# Shaping a minibinder against an EthR domain protein

The target is a mycobacterial HTH-type transcriptional regulator EthR C-terminal domain-containing protein: MARSAFYTCFPNKSGLLIALTAEATDELFAASERWITAGSGIDGSELERTIMGSFAVLRAQPAVLRAYAEVAAYDPDIAGFWAKRMDRTAEILADVIARARETGAVRPTIDPVLAADFIVWGGERLMSRHVATSPIERDADCARKLARAITAMLYVDSRPS

The starting design is a 63-residue minibinder: MSERERELRRLRREKRESWRRYQASDPGDGPRHRRLRYEFYNDAAELLLFLILNDIDDEFDFP

Modelled complex:
Amino acid sequence: MARSAFYTCFPNKSGLLIALTAEATDELFAASERWITAGSGIDGSELERTIMGSFAVLRAQPAVLRAYAEVAAYDPDIAGFWAKRMDRTAEILADVIARARETGAVRPTIDPVLAADFIVWGGERLMSRHVATSPIERDADCARKLARAITAMLYVDSRPS
Amino acid sequence: MSERERELRRLRREKRESWRRYQASDPGDGPRHRRLRYEFYNDAAELLLFLILNDIDDEFDFP
């Protein structure tokens, strides 16, 4: 957790790569948790801020993300690390969606687990592609559009037409 | 000196230099401190990837 713990001896390069990736992306997952626990995001402003912060983290660490992606392609322990963090985030979101469905904010036909997986894993892929292919000047527009798309998918619009 | 050995030397030097800059930075200057931390993480990742892809065991010094 603390920076001093980062000097902990690692038994192999895979464990060290996992530790480095965790250190580099902790802010990404913390920002996602903030949005998910806000619980009020009909207008999506907190989600939009979360996405903007995620772009900044991803843009600051291209070598970390590249190293992780290259090794994860053939090392299941490396691949499993990221998937575990993503699945945990999706589990938390699924619980929030399920509660919102009970109140009528989300359509009763929405599967909370599938929707959460789509948002979390789909969002990660879309943001990664955006950062890889677009200049920083397009971040604000992308974050706004993505937040609106996610919000529209999750919540019944009070003014649908 | 082989191309591989030359590249390893460069990657180690860059990682040590970014670590030194990060370590010396003022945590109170949040934006600069954070930028230097990410620069170190990137250099560490490049070195680590090189060690992994080339099956080098004894050469990583993290910090």

The site is a mostly helical surface where target L16, L17, L20, A63, V64, A67 and V71 form a nonpolar patch, bordered by target K13, E23, R66 and E70. The binder lays its second helix along this patch, and its C-terminal tail lies near target F6, K13 and L16. Every structure and binding effect described here comes from computational prediction, with nothing measured.

Below, target residues are labelled as such; all others are the binder's. Each variant is made from, and compared with, the current lead, initially the starting design.

## The face of the second helix

The first variant combines A45L, L51E, I52V and F62T. A45 sits against target A63 and V64, L51 against target K13, I52 against target K13 and V71, and F62 against target F6, L16 and L20. The set is predicted to be strongly deleterious, and no reliable complex emerges. Leucine may crowd position 45 while the other mutations strip away nonpolar surface.

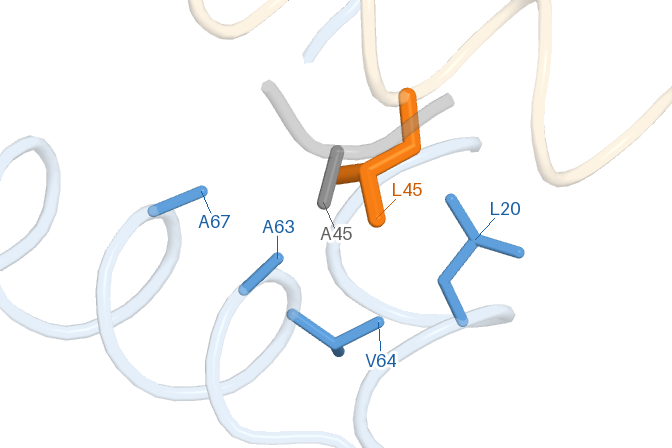
A45L beside target L20, A63, V64 and A67, with the old side chain gray, the new one orange and target residues blue. Throughout, dashed lines are the polar contacts of just the one model drawn; some don't hold up in repeat predictions, and the text doesn't count them.

Next come Y22R, E46A, L49A and D57I. Y22 has no steady contact, E46 and D57 form salt bridges with target R66 and K13 respectively, and L49 rests on target A67 and E70. The predicted effect is severely deleterious, leaving the binding mode uncertain. Losing both charge pairs and the leucine's packing could explain this.

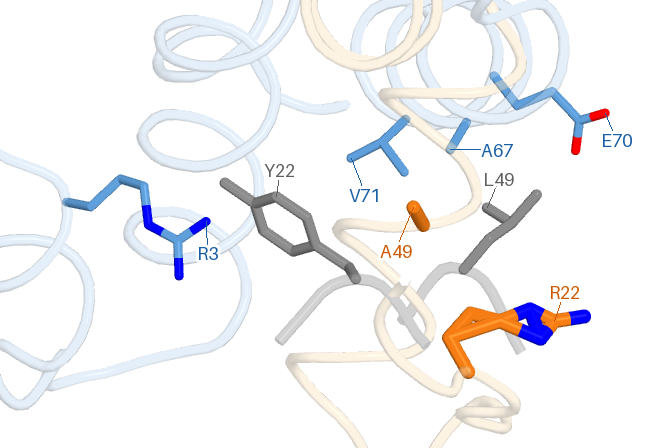
L49A and Y22R overlaid on the lead's pose, with target R3, A67, E70 and V71.

F40S and N42L alter a phenylalanine that grazes target F6 and an asparagine that hydrogen-bonds to the backbone of target A60, A63 and V64. This pair is predicted to be highly deleterious, with no convincing placement. Leucine cannot supply those bonds, although losing F40 may also matter.

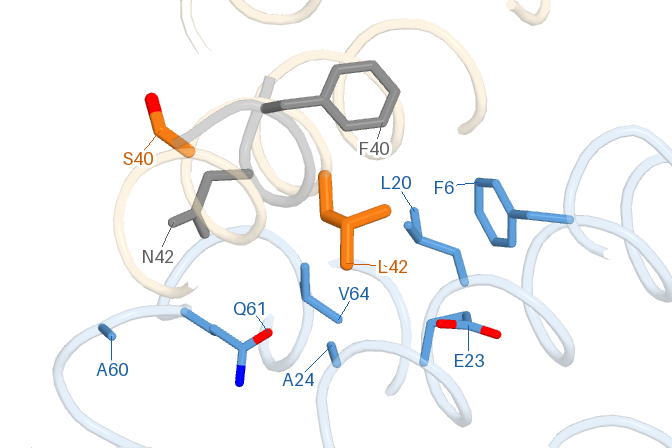
N42L and F40S overlaid on the lead's pose, near target F6, A60, Q61 and V64.

Y22Q with E46V revisits the noncontacting tyrosine and the glutamate that touches target A63 and pairs with target R66. The prediction is strongly deleterious, without a dependable pose. The lost salt bridge is the likelier cause, though Y22 could support the binder's own fold.

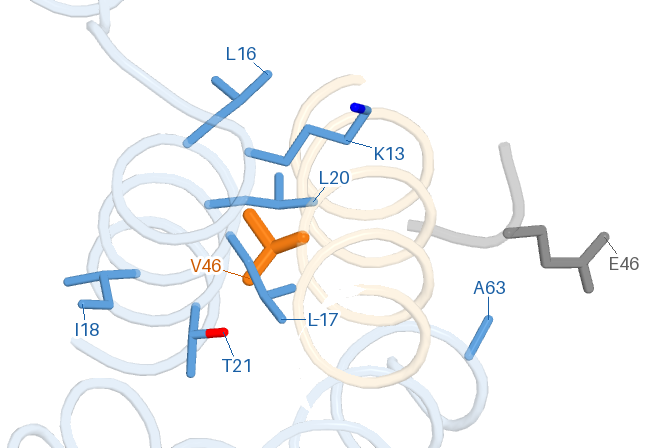
E46V overlaid on the lead's pose, with target residues including L17, L20 and A63.

## The helices and the tip of the tail

W19Y, A44V and P63I change a first-helix contact with target Y7, a second-helix contact with target L20, and a terminal residue without a steady partner. Together they are predicted to be beneficial, and this variant becomes the current lead. The pose shifts: I63 packs on target F6, V44 brushes target L16 and L20, Y19 has no steady contact, and Y41 trades target A24 for target Q61. Added nonpolar contact at the tip may help, but no mutation is isolated.

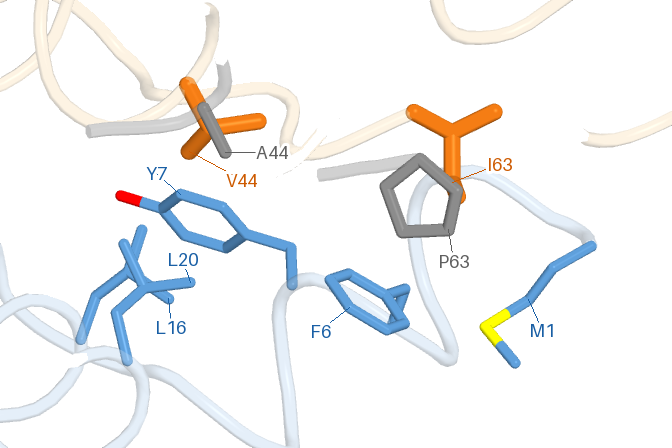
P63I and A44V near target F6, Y7, L16 and L20.

Y19F, I56D and I63P follow. Y19 is free of the target, I56 hydrogen-bonds through its backbone to target K13, and I63 lies on target F6. The combination is predicted to be deleterious. D56 keeps the backbone bond, but P63 only skims target Y7, and Y41 leaves target Q61. Reduced packing is a plausible cause.

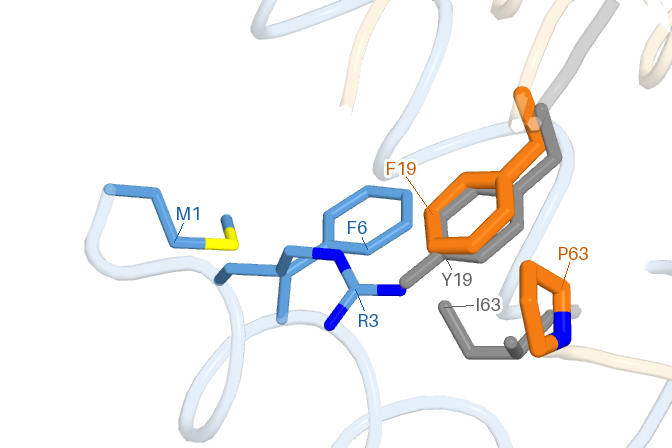
I63P and Y19F with target M1, R3 and F6.

Another variant carries Y19E, Y38H, I52W and L53I. Apart from the noncontacting Y19, the old residues all pack: Y38 on target A60 and Q61, I52 on target K13 and V71, and L53 on target Y74. The net effect is predicted to be neutral, so the lead stays. W52 additionally reaches target S14 and K15 hydrogen-bonds to target Y7, while H38, I53 and Y41 lose target A60, Y74 and Q61 respectively. Gains and losses may cancel.

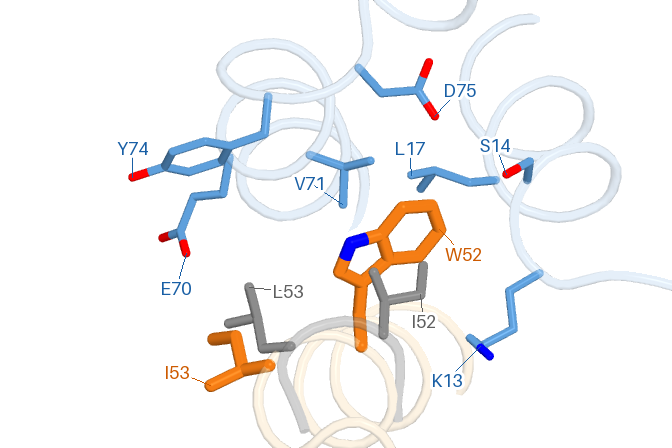
I52W and L53I near target K13, S14, E70, V71 and Y74.

## The middle of the interface

L49M and E59P replace the leucine on target A67 and E70 and a tail residue with no steady contact. They are predicted to be deleterious. M49 touches the same partners and P59 gains none, so the contacts leave the result unexplained.

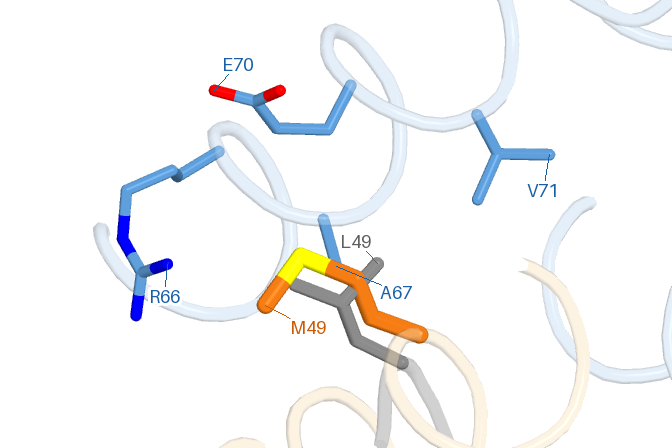
L49M beside target R66, A67, E70 and V71.

In L49D, L51Q and F62W, the old residues lie against target A67 and E70, target K13, and target L16, respectively. A sharply deleterious effect is predicted, with no trustworthy complex. Aspartate would put negative charge in a packed position beside target E70, and tryptophan may fit the tail's niche poorly.

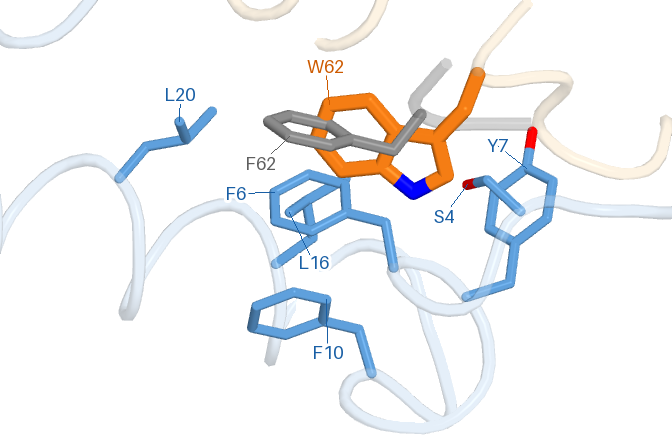
F62W among target F6, Y7, F10, L16 and L20.

Y41S and D61E replace a ring packed on target L20, E23 and Q61 and an aspartate paired with target R3. The pair is predicted to be beneficial and is carried into the current lead. S41 only lightly touches target L20, Q61 and V64, and E61 grazes target R3 and S4. These sparser contacts offer no clear explanation, though a small residue at 41 might let the helix settle more comfortably.

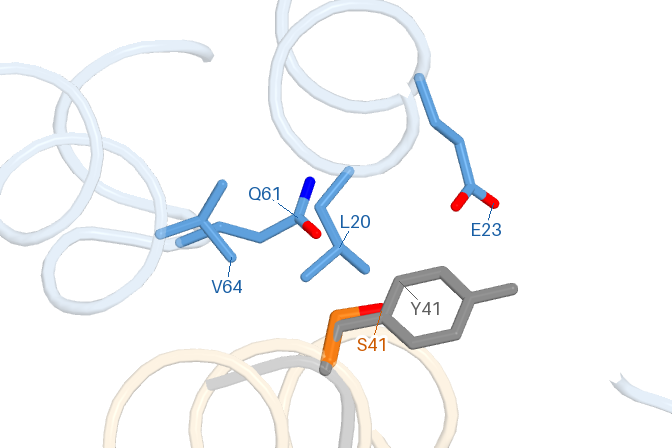
Y41S near target L20, E23, Q61 and V64.

## The charged rim and the tail

R37F and D57S change an arginine salt-bridged to target E23 and an aspartate now only just touching target K13. The prediction is heavily deleterious, and no pose is credible. Removing charges that complement both ends of the site is the probable reason.

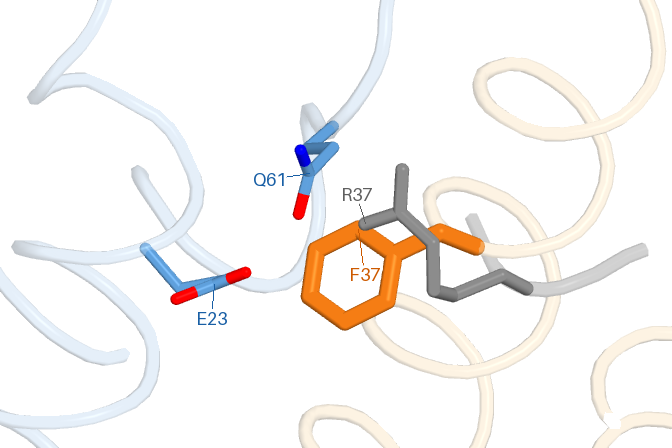
R37F beside target E23 and Q61.

R37A, D58V, F60Y and I63Y are tried together. R37 pairs with target E23, D58 has no steady partner, F60 packs on target N12 and K13, and I63 skims target Y7. This variant is predicted to be deleterious. Y60 moves to target Y7 and L16, Y63 meets target T8 and A45 gains target A63, but A37 makes no steady contact. The extra packing apparently cannot repay the lost salt bridge.

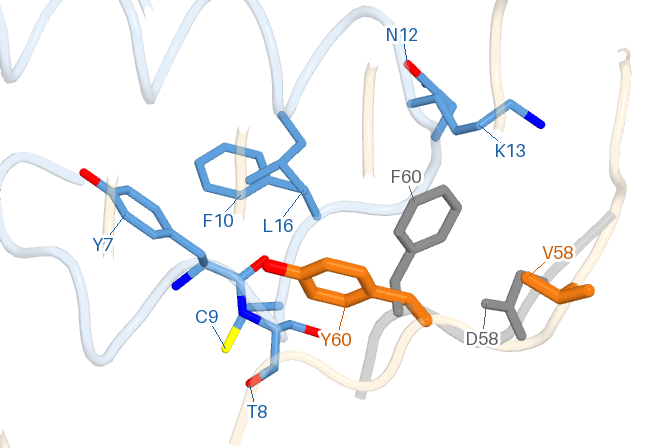
F60Y and D58V near target Y7, N12, K13 and L16.

A45P and F62L alter the alanine against target V64 and a ring that, in this lead, grazes target Y7. They are predicted to be strongly deleterious, with no settled binding mode. Proline lacks the backbone NH that a helix needs, so it may distort the main binding face.

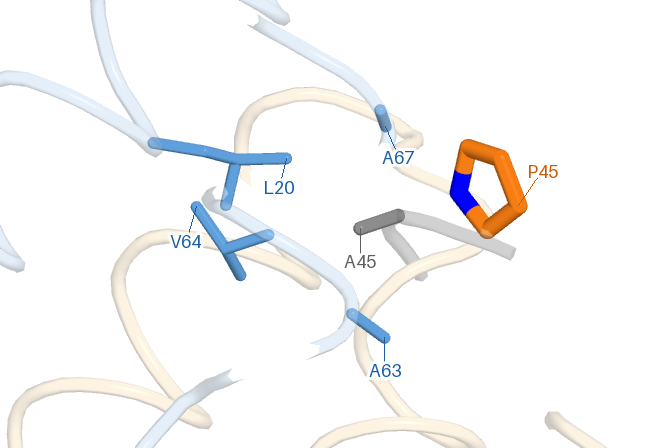
A45P overlaid on the lead's pose, with target L20, A63, V64 and A67.

Q23R, L51M, D58E and E59D involve just one residue with a steady contact, L51 on target K13. The set is predicted to be beneficial and becomes the current lead. R23 remains free and M51 keeps its partner. E58 makes a backbone hydrogen bond to target K13, D59 packs on target P11, and E61 on target C9. F60 gives up target K13 but bonds backbone to backbone with target F10, while L53 gains target Y74. These conservative tail mutations may help the chain lie along the target's loop, though the credit cannot be divided.

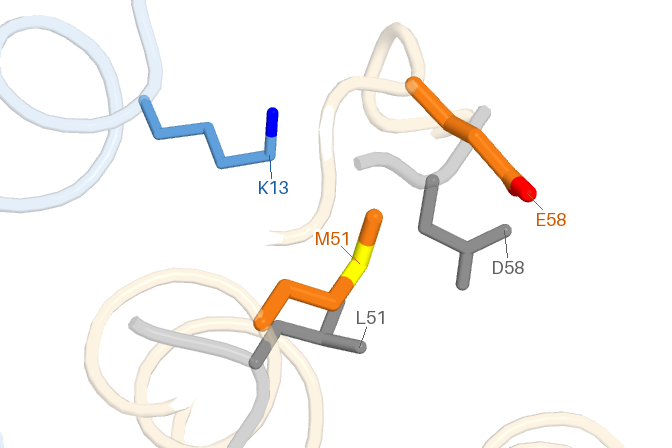
L51M and D58E beside target K13.

S41H, L49F, E58Y and I63P follow. In the lead, S41 hydrogen-bonds to target Q61, L49 packs on target A67 and E70, E58 makes its backbone bond to target K13, and I63 brushes target T8. The predicted outcome is severely deleterious. H41 hydrogen-bonds to target Y7 and E23, F49 adds target V71, and Y58 packs on target P11, N12 and K13. However, the pose shifts, the backbone bond at 58 disappears, and M51, L53 and D59 lose their partners. The bulkier rings may displace the binder.

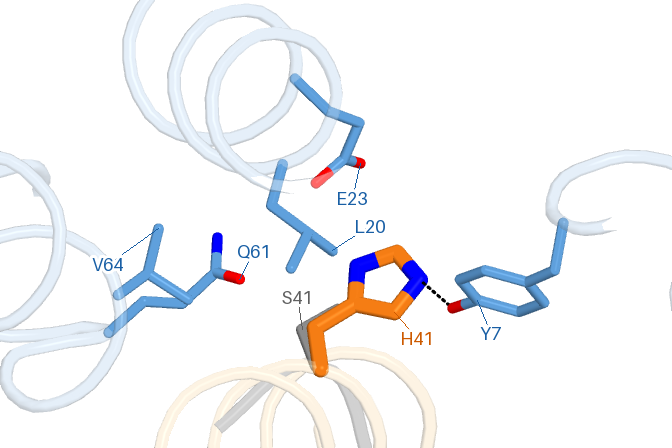
S41H among target Y7, L20, E23, Q61 and V64.

E46V, D59E and F62Y change the partner of target R66, the contact with target P11, and a phenylalanine now packed on target F10 and L16, with its backbone bonded to target T8. The variant is predicted to be strongly deleterious and yields no reliable pose. The salt bridge is again impossible, and tyrosine's hydroxyl may suit the nonpolar niche badly.

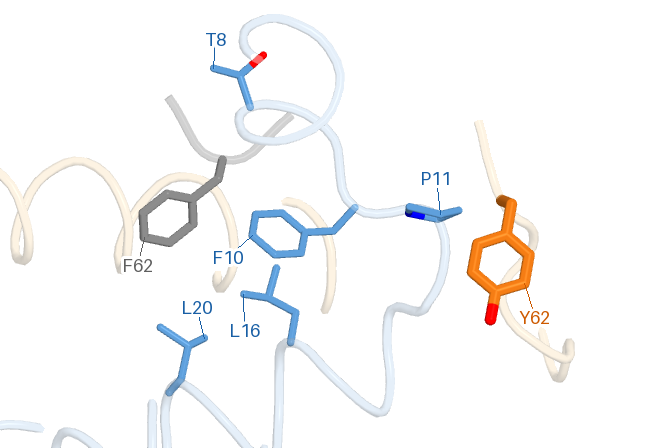
F62Y overlaid on the lead's pose, with target T8, F10, P11, L16 and L20.

## What the target asks of a binder

The best design carries W19Y, Q23R, Y41S, A44V, L51M, D58E, E59D, D61E and P63I: MSERERELRRLRREKRESYRRYRASDPGDGPRHRRLRYEFSNDVAELLLFMILNDIDEDFEFI

It is predicted to bind far better than the starting design, and its modelled interface is confident.

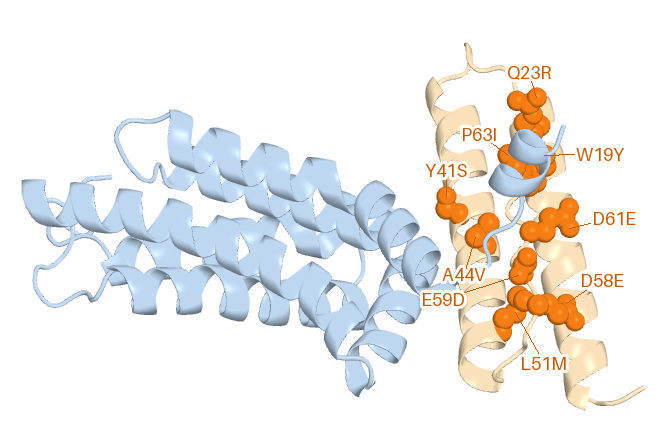
The final complex, with the target pale blue, the binder pale orange and side chains that differ from the start as orange spheres.

Because mutations always came in groups, preferences at single positions remain inferences. The predictions favor a helix with compact residues at 41, 44 and 45, over target Q61, L20 and V64 respectively, followed by aliphatic L48, L49 and I52 against target L16, L17, A67 and V71. Polar anchors hold this helix: R37 pairs with target E23, E46 with target R66, and N42 bonds to the backbone of target A63 and V64.

They also favor an acidic tail that hydrogen-bonds through its backbone to target T8, F10 and K13, with F60 and F62 covering target L16. Positions 19, 38, 52 and 53 appear more tolerant. The changes to avoid are removing the polar anchors, putting bulk or proline at 45, and replacing L49 or F62, since every variant that does so is predicted to be deleterious.